User: The target is PTS sugar transporter subunit IIA from a Bacillota bacterium: MIKVANYISLDRVFLFEEEKDKDTIIRKLCESIALSENITHPQKFTEDILKREKIMSTGIGLGIAIPHTKSEHVKDITIALGVSPSGIEWESLDGKPVHFIVMIAANVSQHNDYLKILAKVALVLKSEKKRNLLIHAGSPKAIYEVFSTL

The starting design is a 69-residue minibinder: MKKLSFSEVLKFVFRLLAQFGIFNFKDLKRIYRFLRRYGRRQGSYSFDDVVELFFDILESLDDDFDDEE

The predicted pose of the binder on its target:
């Protein structure tokens, strides 16, 4: 059984209170993932994330962005979380700022596990109640706890 | 305010599906069923409808993968 909490640690959860730059936020999340044992080439992993984001923004709507890659430079699925209460310009599909960022790093061979993780992330973020909890969480620990129930 | 045609909703949903690597034929059937329901409203669509449909597809993937729970 796939549980999102198995792929997140508190040191990969961020509250972005003043940062407004999309590139800076992506690189911060990439840096946190790259500190894990799962990333074999941190710079190439970061480039893979940025390349995917440049093809089409992962800002899907409802204030949600899911930057992601399936990369040979990732050994196993690793997730980083970010919340921006004030919002970040992300070229989202609906033209609105992003408040919730879930970065998913996966190996090229983990397509099915990647899809299961994506589905569970969507389940959390589809809930207006959960999104309100995230906006008002006030700390990385509180943010982590919203996702730890799955 | 941006309004979308039926075909624009399909285009955006398929772009999201492609970006996230989702190409299951069952998903296409759910898209048509979902959009027929919205088409009965005799109106236009919005990006909220695109997001709602995409999440409905993602939830269906969870059910498909977690049958053995």
């Amino acid at each position: 059984m796939i549980k999102v909490a198995n792929y997140i640690s508190l040191d990969r959860v961020f509250l972005f209170e003043e940062e407004k730059d999309k590139d800076t936020i992506i690189r911060k999340l990439c840096e946190s993932i790259a500190l894990s044992e799962n990333i074999t080439h941190p710079q190439k992993f970061t480039e893979d994330i940025l390349k995917r984001e440049k093809i089409m923004s992962t800002g899907i709507g409802l204030g949600i962005a899911i930057p992601h890659t399936k990369s040979e430079h990732v050994k196993d699925i690793t997730i980083a979380l970010g919340v921006s209460p004030s919002g970040i310009e992300w070229e989202s599909l609906d033209g609105k700022p992003v408040h919730f960022i879930v970065m998913i790093a996966a190996n090229v061979s983990q397509h099915n596990d990647y899809l299961k993780i994506l589905a569970k992330v969507a389940l959390v973020l589809k809930s207006e109640k959960k999104r309100n909890l995230l906006i008002h969480a006030g700390s990385p620990k509180a943010i982590y706890e919203v996702f730890s129930t799955l | 305010m941006k309004k979308l045609s039926f075909s624009e909703v399909l285009k955006f949903v398929f772009r999201l599906l492609a970006q996230f690597g989702i190409f299951n034929f069952k998903d296409l059937k759910r898209i048509y069923r979902f959009l027929r329901r919205y088409g009965r409203r005799q109106g236009s669509y919005s990006f909220d409808d695109v997001v709602e449909l995409f999440f409905d597809i993602l939830e269906s993937l969870d059910d498909d993968f977690d049958d053995e729970e």

How does it sit?

Expert: In the binder's first helix, Leu16 touches target Ile60 and Leu93, while Phe20 lies against target Ile60, Ile66, His68 and Leu118. Its third helix brings Val51, Phe54, Phe55 and Leu58 onto a largely nonpolar surface, and its Asp56 and Glu59 form salt bridges with target Lys126. All structures and outcomes here come from computation rather than measurement.

User: Tighter or looser predicted binding after Gln19→Asn, Val51→Ala, Phe54→Leu and Glu69→Asp?

Expert: Looser, so the start remains the parent sequence, the best so far on which each design builds. Asn19 keeps its predecessor's hydrogen bonds, and position 69 stays off the interface. The smaller Ala51 and Leu54 only graze the target loop around Ile60, a plausible cause, though no substitution is isolated here.

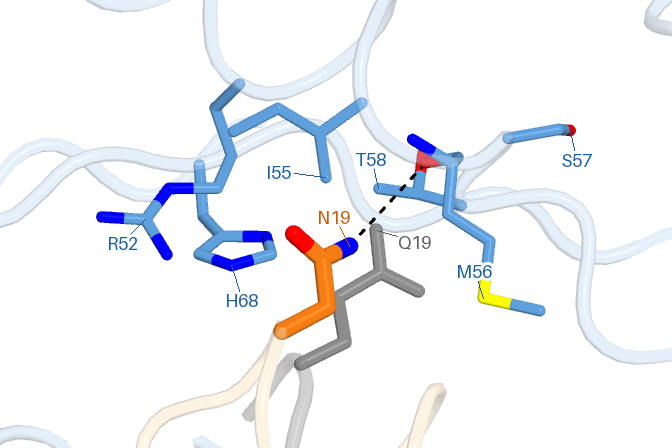
Gln19→Asn beside target Arg52, Met56 and His68, with the old side chain gray, the new orange and target residues blue. Here and below, any dashes link polar atoms that lie close in one sampled model; the discussion ignores those that don't recur across predictions.

User: Is the Phe65→Glu design expected to bind worse?

Expert: No, about equally, and it is not kept. Phe65 rests against target Leu115 and Lys116, whereas glutamate finds no lasting partner, suggesting those contacts are dispensable.

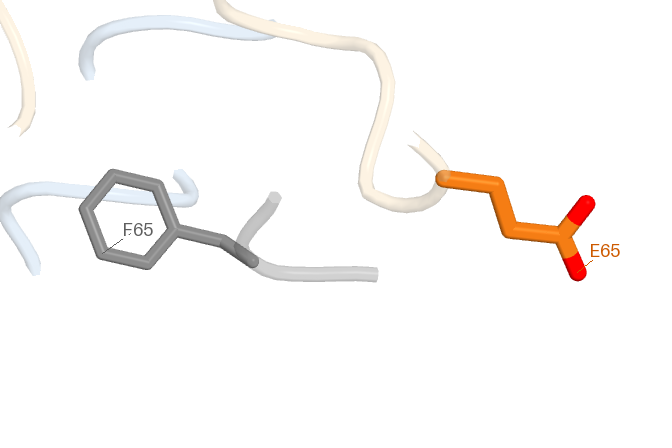
Phe65→Glu, with the old binder laid onto the new pose.

User: Where does Glu59→Tyr stand relative to the parent sequence in predicted binding?

Expert: Level with it, so Glu59 stays. Tyrosine trades the salt bridge to target Lys126 for contact with target Leu123, apparently an even exchange.

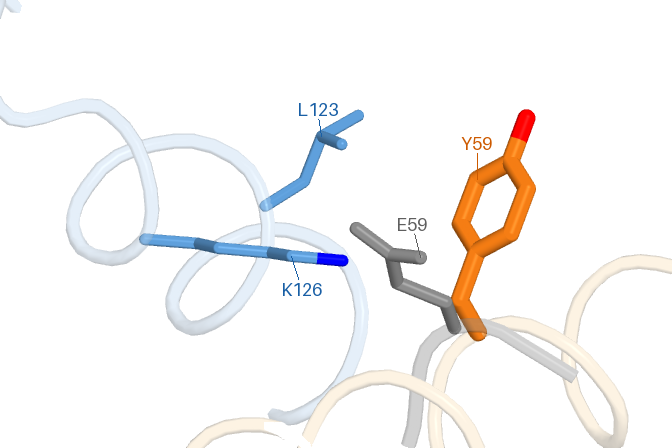
Glu59→Tyr near target Leu123 and Lys126.

User: Does Phe54→Met compromise modelled binding?

Expert: Yes, it does, and it is dropped. The ring leans on target Ile60, while flexible methionine makes no steady contact, so the ring's shape probably matters.

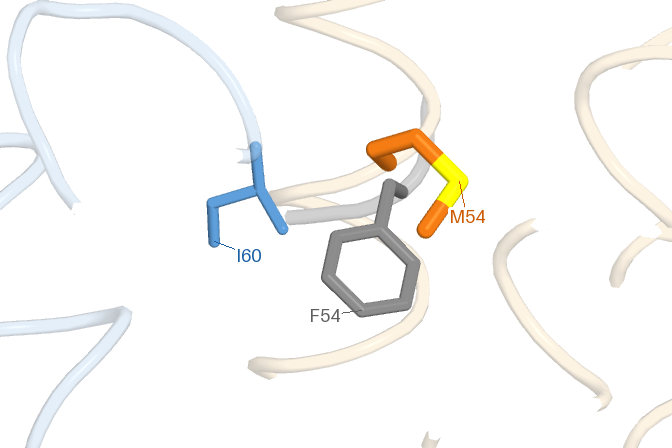
Phe54→Met beside target Ile60.

User: Categorise the prediction for Glu59→Ile: affinity-enhancing, affinity-reducing or affinity-neutral.

Expert: Affinity-enhancing in the prediction, making this the parent sequence. Isoleucine gives up the salt bridge to target Lys126 and settles against target Ala122 and Leu123. Binder Asp48, Val51 and Phe55 also gain contacts. A compact, branched hydrophobe seems to fit this target helix better than glutamate or tyrosine.

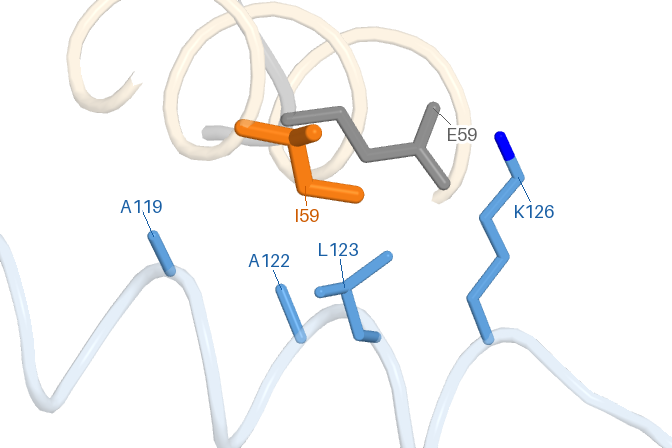
Glu59→Ile near target Ala122, Leu123 and Lys126.

User: Is binding predicted to tighten or loosen with Phe20→Asn, Ile22→Met and Val51→Leu?

Expert: To loosen greatly, and the design is discarded. The binder cannot be placed reliably, so its new contacts are unknown. Polar asparagine may be a poor replacement for a ring among target Ile60, Ile66 and Leu118, but the other substitutions could contribute.

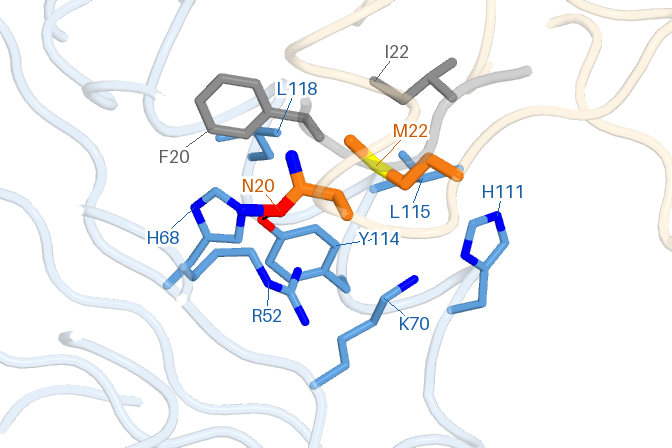
Phe20→Asn and Ile22→Met with target His68, Tyr114, Leu115 and Leu118.

User: Should we expect worse binding from Ser7→Lys, Leu10→Lys, Gln19→Gly and Ile22→Val?

Expert: No, better, and all four enter the parent sequence. Neither lysine steadily touches the target. Gly19 keeps a backbone hydrogen bond to target Arg52 but loses glutamine's bonds to target Met56 and Ser57, and Val22 meets target Leu115 more lightly than isoleucine. Binder Leu16 and Phe20 gain contacts with target Leu93 and Thr58, respectively. These mixed changes do not clearly explain the gain.

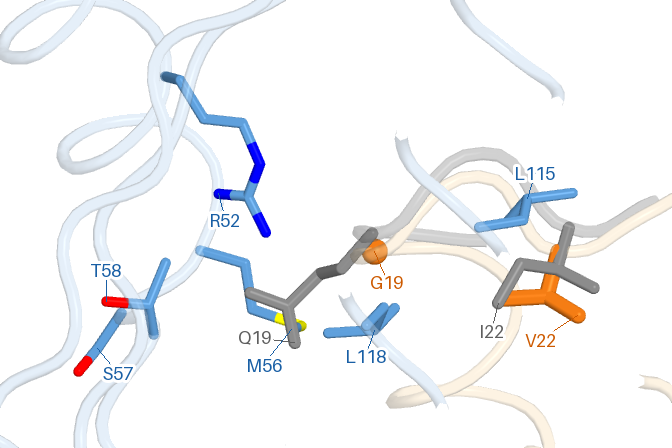
Gln19→Gly and Ile22→Val near target Arg52, Met56 and Leu115.

User: Where do the predictions put Leu58→Lys against the parent sequence?

Expert: Far behind, so Leu58 stays. Leucine touches target Leu118. Lysine keeps that contact, adds target Leu115 and Ala119, and hydrogen-bonds to the Leu115 backbone. The cost of putting a charge on this nonpolar patch probably outweighs those additions.

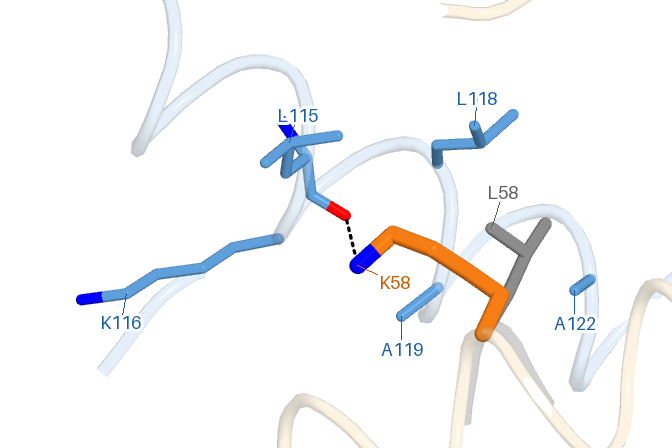
Leu58→Lys among target Leu115, Leu118 and Ala119.

User: Do Phe20→Met, Phe55→Lys and Leu58→Glu compromise predicted binding?

Expert: Yes, severely, and none is kept. No dependable bound arrangement emerges. In the parent sequence, Phe55 nestles among target Ile60, Ile64, Ala122, Leu125 and Lys126. Removing two rings and introducing two charges likely disrupts the hydrophobic face.

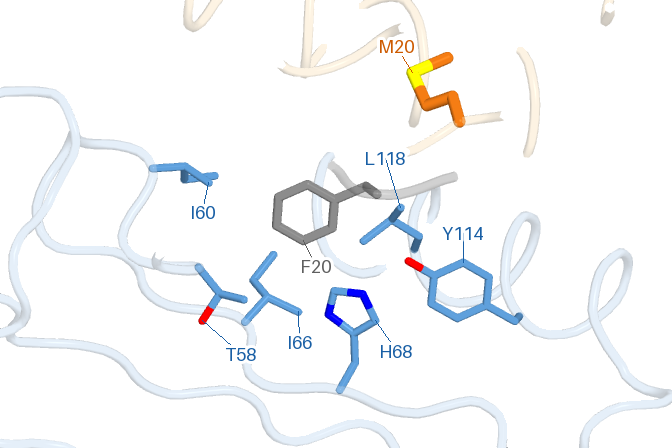
Phe20→Met laid onto the earlier design's pose, near target Ile60, Ile66 and His68.

User: Categorise Val50→Lys, Val51→Thr, Phe55→Ala and Glu69→Asn: do they enhance, reduce or preserve computed affinity?

Expert: They reduce it sharply, leaving the parent sequence unchanged. The binder's placement becomes uncertain. Val50 and Glu69 only brush the target beforehand, so losing the nonpolar packing of Val51 and Phe55 is the likelier explanation.

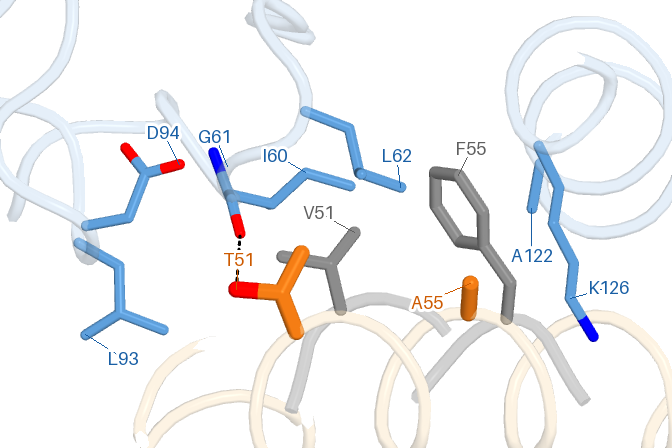
Val51→Thr and Phe55→Ala with target Ile60, Leu62 and Ala122.

User: Tighter or looser modelled binding after Phe20→Val?

Expert: Looser, so Phe20 stays. Valine retains target Ile66 and Leu118 and the backbone hydrogen bond to target Tyr114, but no longer reaches target Thr58, Ile60 or His68. This site appears to need size as well as hydrophobicity.

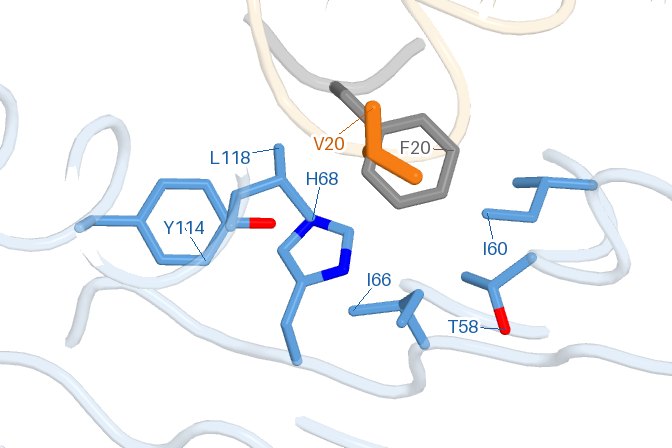
Phe20→Val among target Ile60, Ile66, His68 and Leu118.

User: Is the Leu16→Ala design predicted to bind worse?

Expert: Yes, worse, and it is set aside. Leucine spans target Ile60 and Leu93, while alanine merely skims target Met56 and Leu93. Binder Phe47 also loses target Leu93 and Asp94, so a longer side chain may support neighbouring contacts.

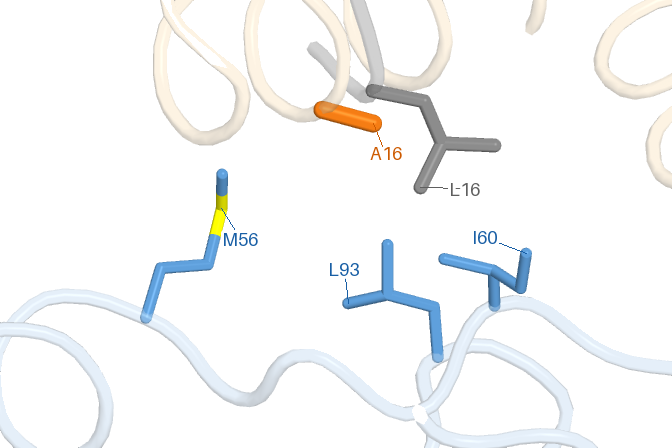
Leu16→Ala near target Met56, Ile60 and Leu93.

User: Where does a design with Phe12→Met, Ile59→Tyr and Glu68→Lys stand in expected binding?

Expert: Behind the parent sequence, which is retained. Met12 still touches target Leu93, and position 68 loses a faint contact with target Lys120. Tyr59 keeps target Ala122 and Leu123 and adds hydrogen bonds to their backbone, but binder Phe55 loses target Leu125. The result fits the earlier preference for isoleucine over tyrosine, without isolating it.

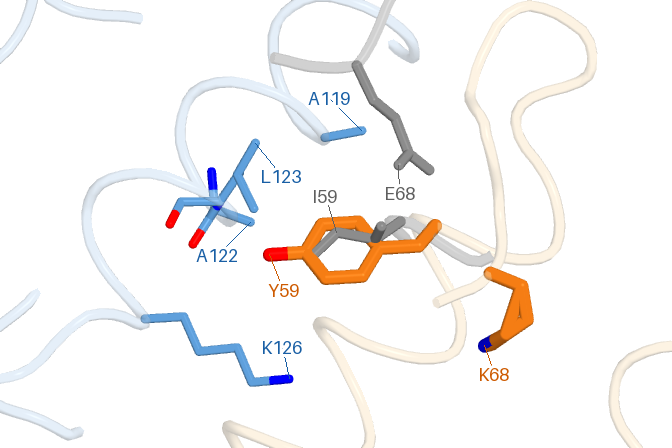
Ile59→Tyr and Glu68→Lys with target Ala122, Leu123 and Lys126.

User: Does Phe55→Asn compromise computed binding?

Expert: Yes, heavily, so Phe55 stays. Small, polar asparagine keeps only glancing contact with target Ile60 and Ala122, and the binder shifts. The ring probably anchors it by bridging the target's loop and helix.

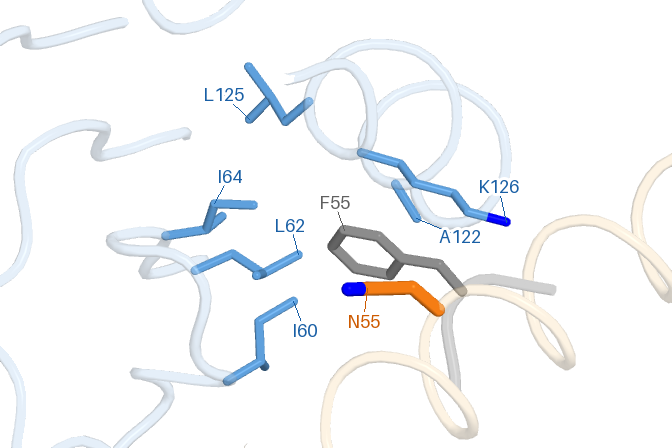
Phe55→Asn among target Ile60, Ile64, Ala122 and Leu125.

User: Categorise Val22→Tyr, Phe47→Arg, Asp48→Trp and Phe55→Met by predicted affinity: enhancing, reducing or neutral.

Expert: Strongly reducing, and none carries forward. Tyr22 lies against target Leu115 and Leu118, and Trp48 keeps contact with target Leu62. However, Arg47 replaces packing against target Leu93 and Asp94 with a hydrogen bond to the Leu93 backbone, and Met55 loses target Ile60, Ile64 and Leu125. The lost phenylalanines may matter more than the added rings.

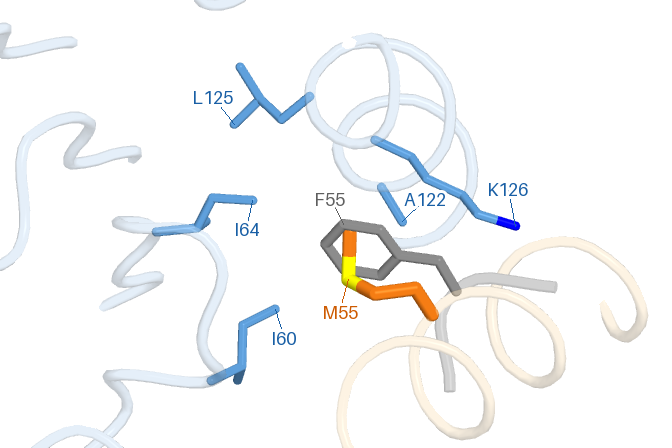
Phe55→Met near target Ile60, Ile64, Ala122 and Lys126.

User: Tighter or looser expected binding after Val51→Leu alone?

Expert: Looser, so Val51 stays. Leucine keeps target Ile60 and Gly61 but loses target Leu62, and binder Phe47 and Asp48 shed contacts too, despite gains farther along the helix. Valine's shorter shape seems to suit this loop.

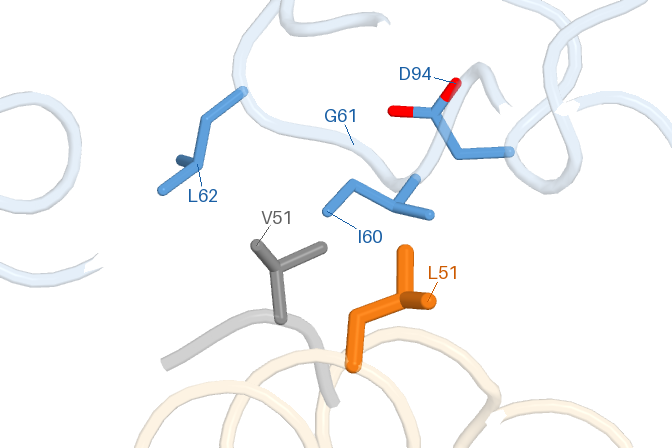
Val51→Leu beside target Ile60, Gly61 and Leu62.

User: Is a design with Leu16→Met, Glu52→Leu and Asp62→Ala expected to bind worse?

Expert: No, better, and it becomes the parent sequence. Met16 keeps target Leu93 but loses target Ile60. Where binder Glu52 has no steady partner, Leu52 reaches target Leu62 and Lys126. Binder position 62 exchanges target Ala119 for Leu115, which binder Leu61 now touches too. Broader nonpolar coverage may explain the gain, though no single substitution can take credit.

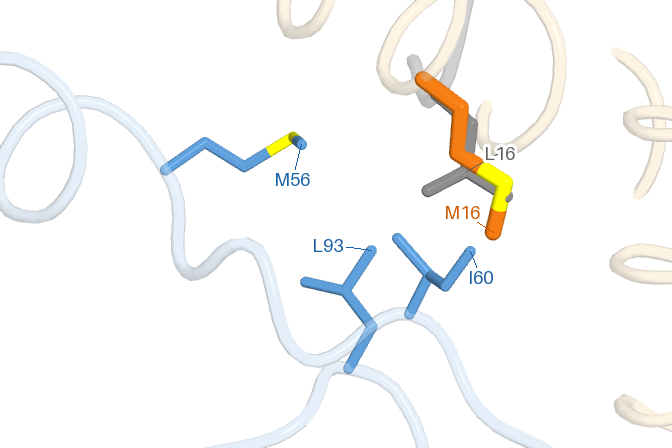
Leu16→Met near target Met56, Ile60 and Leu93.

User: Which design is best overall?

Expert: That last one, with a confidently modelled interface and far better predicted binding than the start: MKKLSFKEVKKFVFRMLAGFGVFNFKDLKRIYRFLRRYGRRQGSYSFDDVVLLFFDILISLADDFDDEE

It carries Ser7→Lys, Leu10→Lys, Leu16→Met, Gln19→Gly, Ile22→Val, Glu52→Leu, Glu59→Ile and Asp62→Ala.

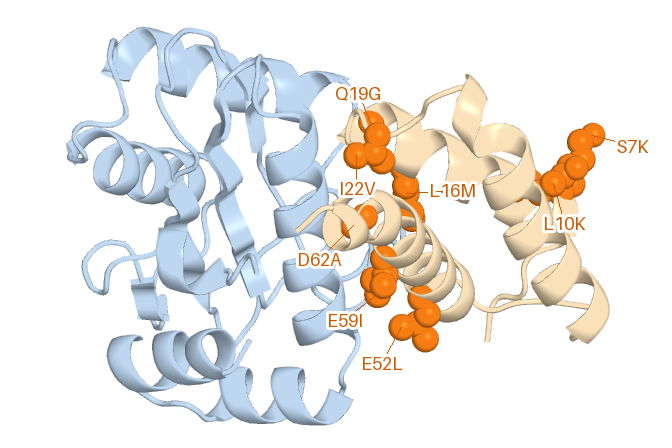
The final complex, with the target pale blue, the binder pale orange and side chains that differ from the start as orange spheres.

User: What does this target want from a binder?

Expert: The predictions favor a closely fitted hydrophobic face covering the target's Ile60 loop and its helix from Leu115 to Lys126. On the binder, that means phenylalanine at 20, 54 and especially 55, compact valine at 51, leucine at 58, isoleucine at 59 and a long nonpolar side chain at 16. Gly19, Val22, Leu52 and Ala62 are supported only within their combinations, while position 65 tolerates losing its ring. The predictions argue against shrinking the central hydrophobes, enlarging Val51, or putting charged or polar groups into that face, even when they add contacts.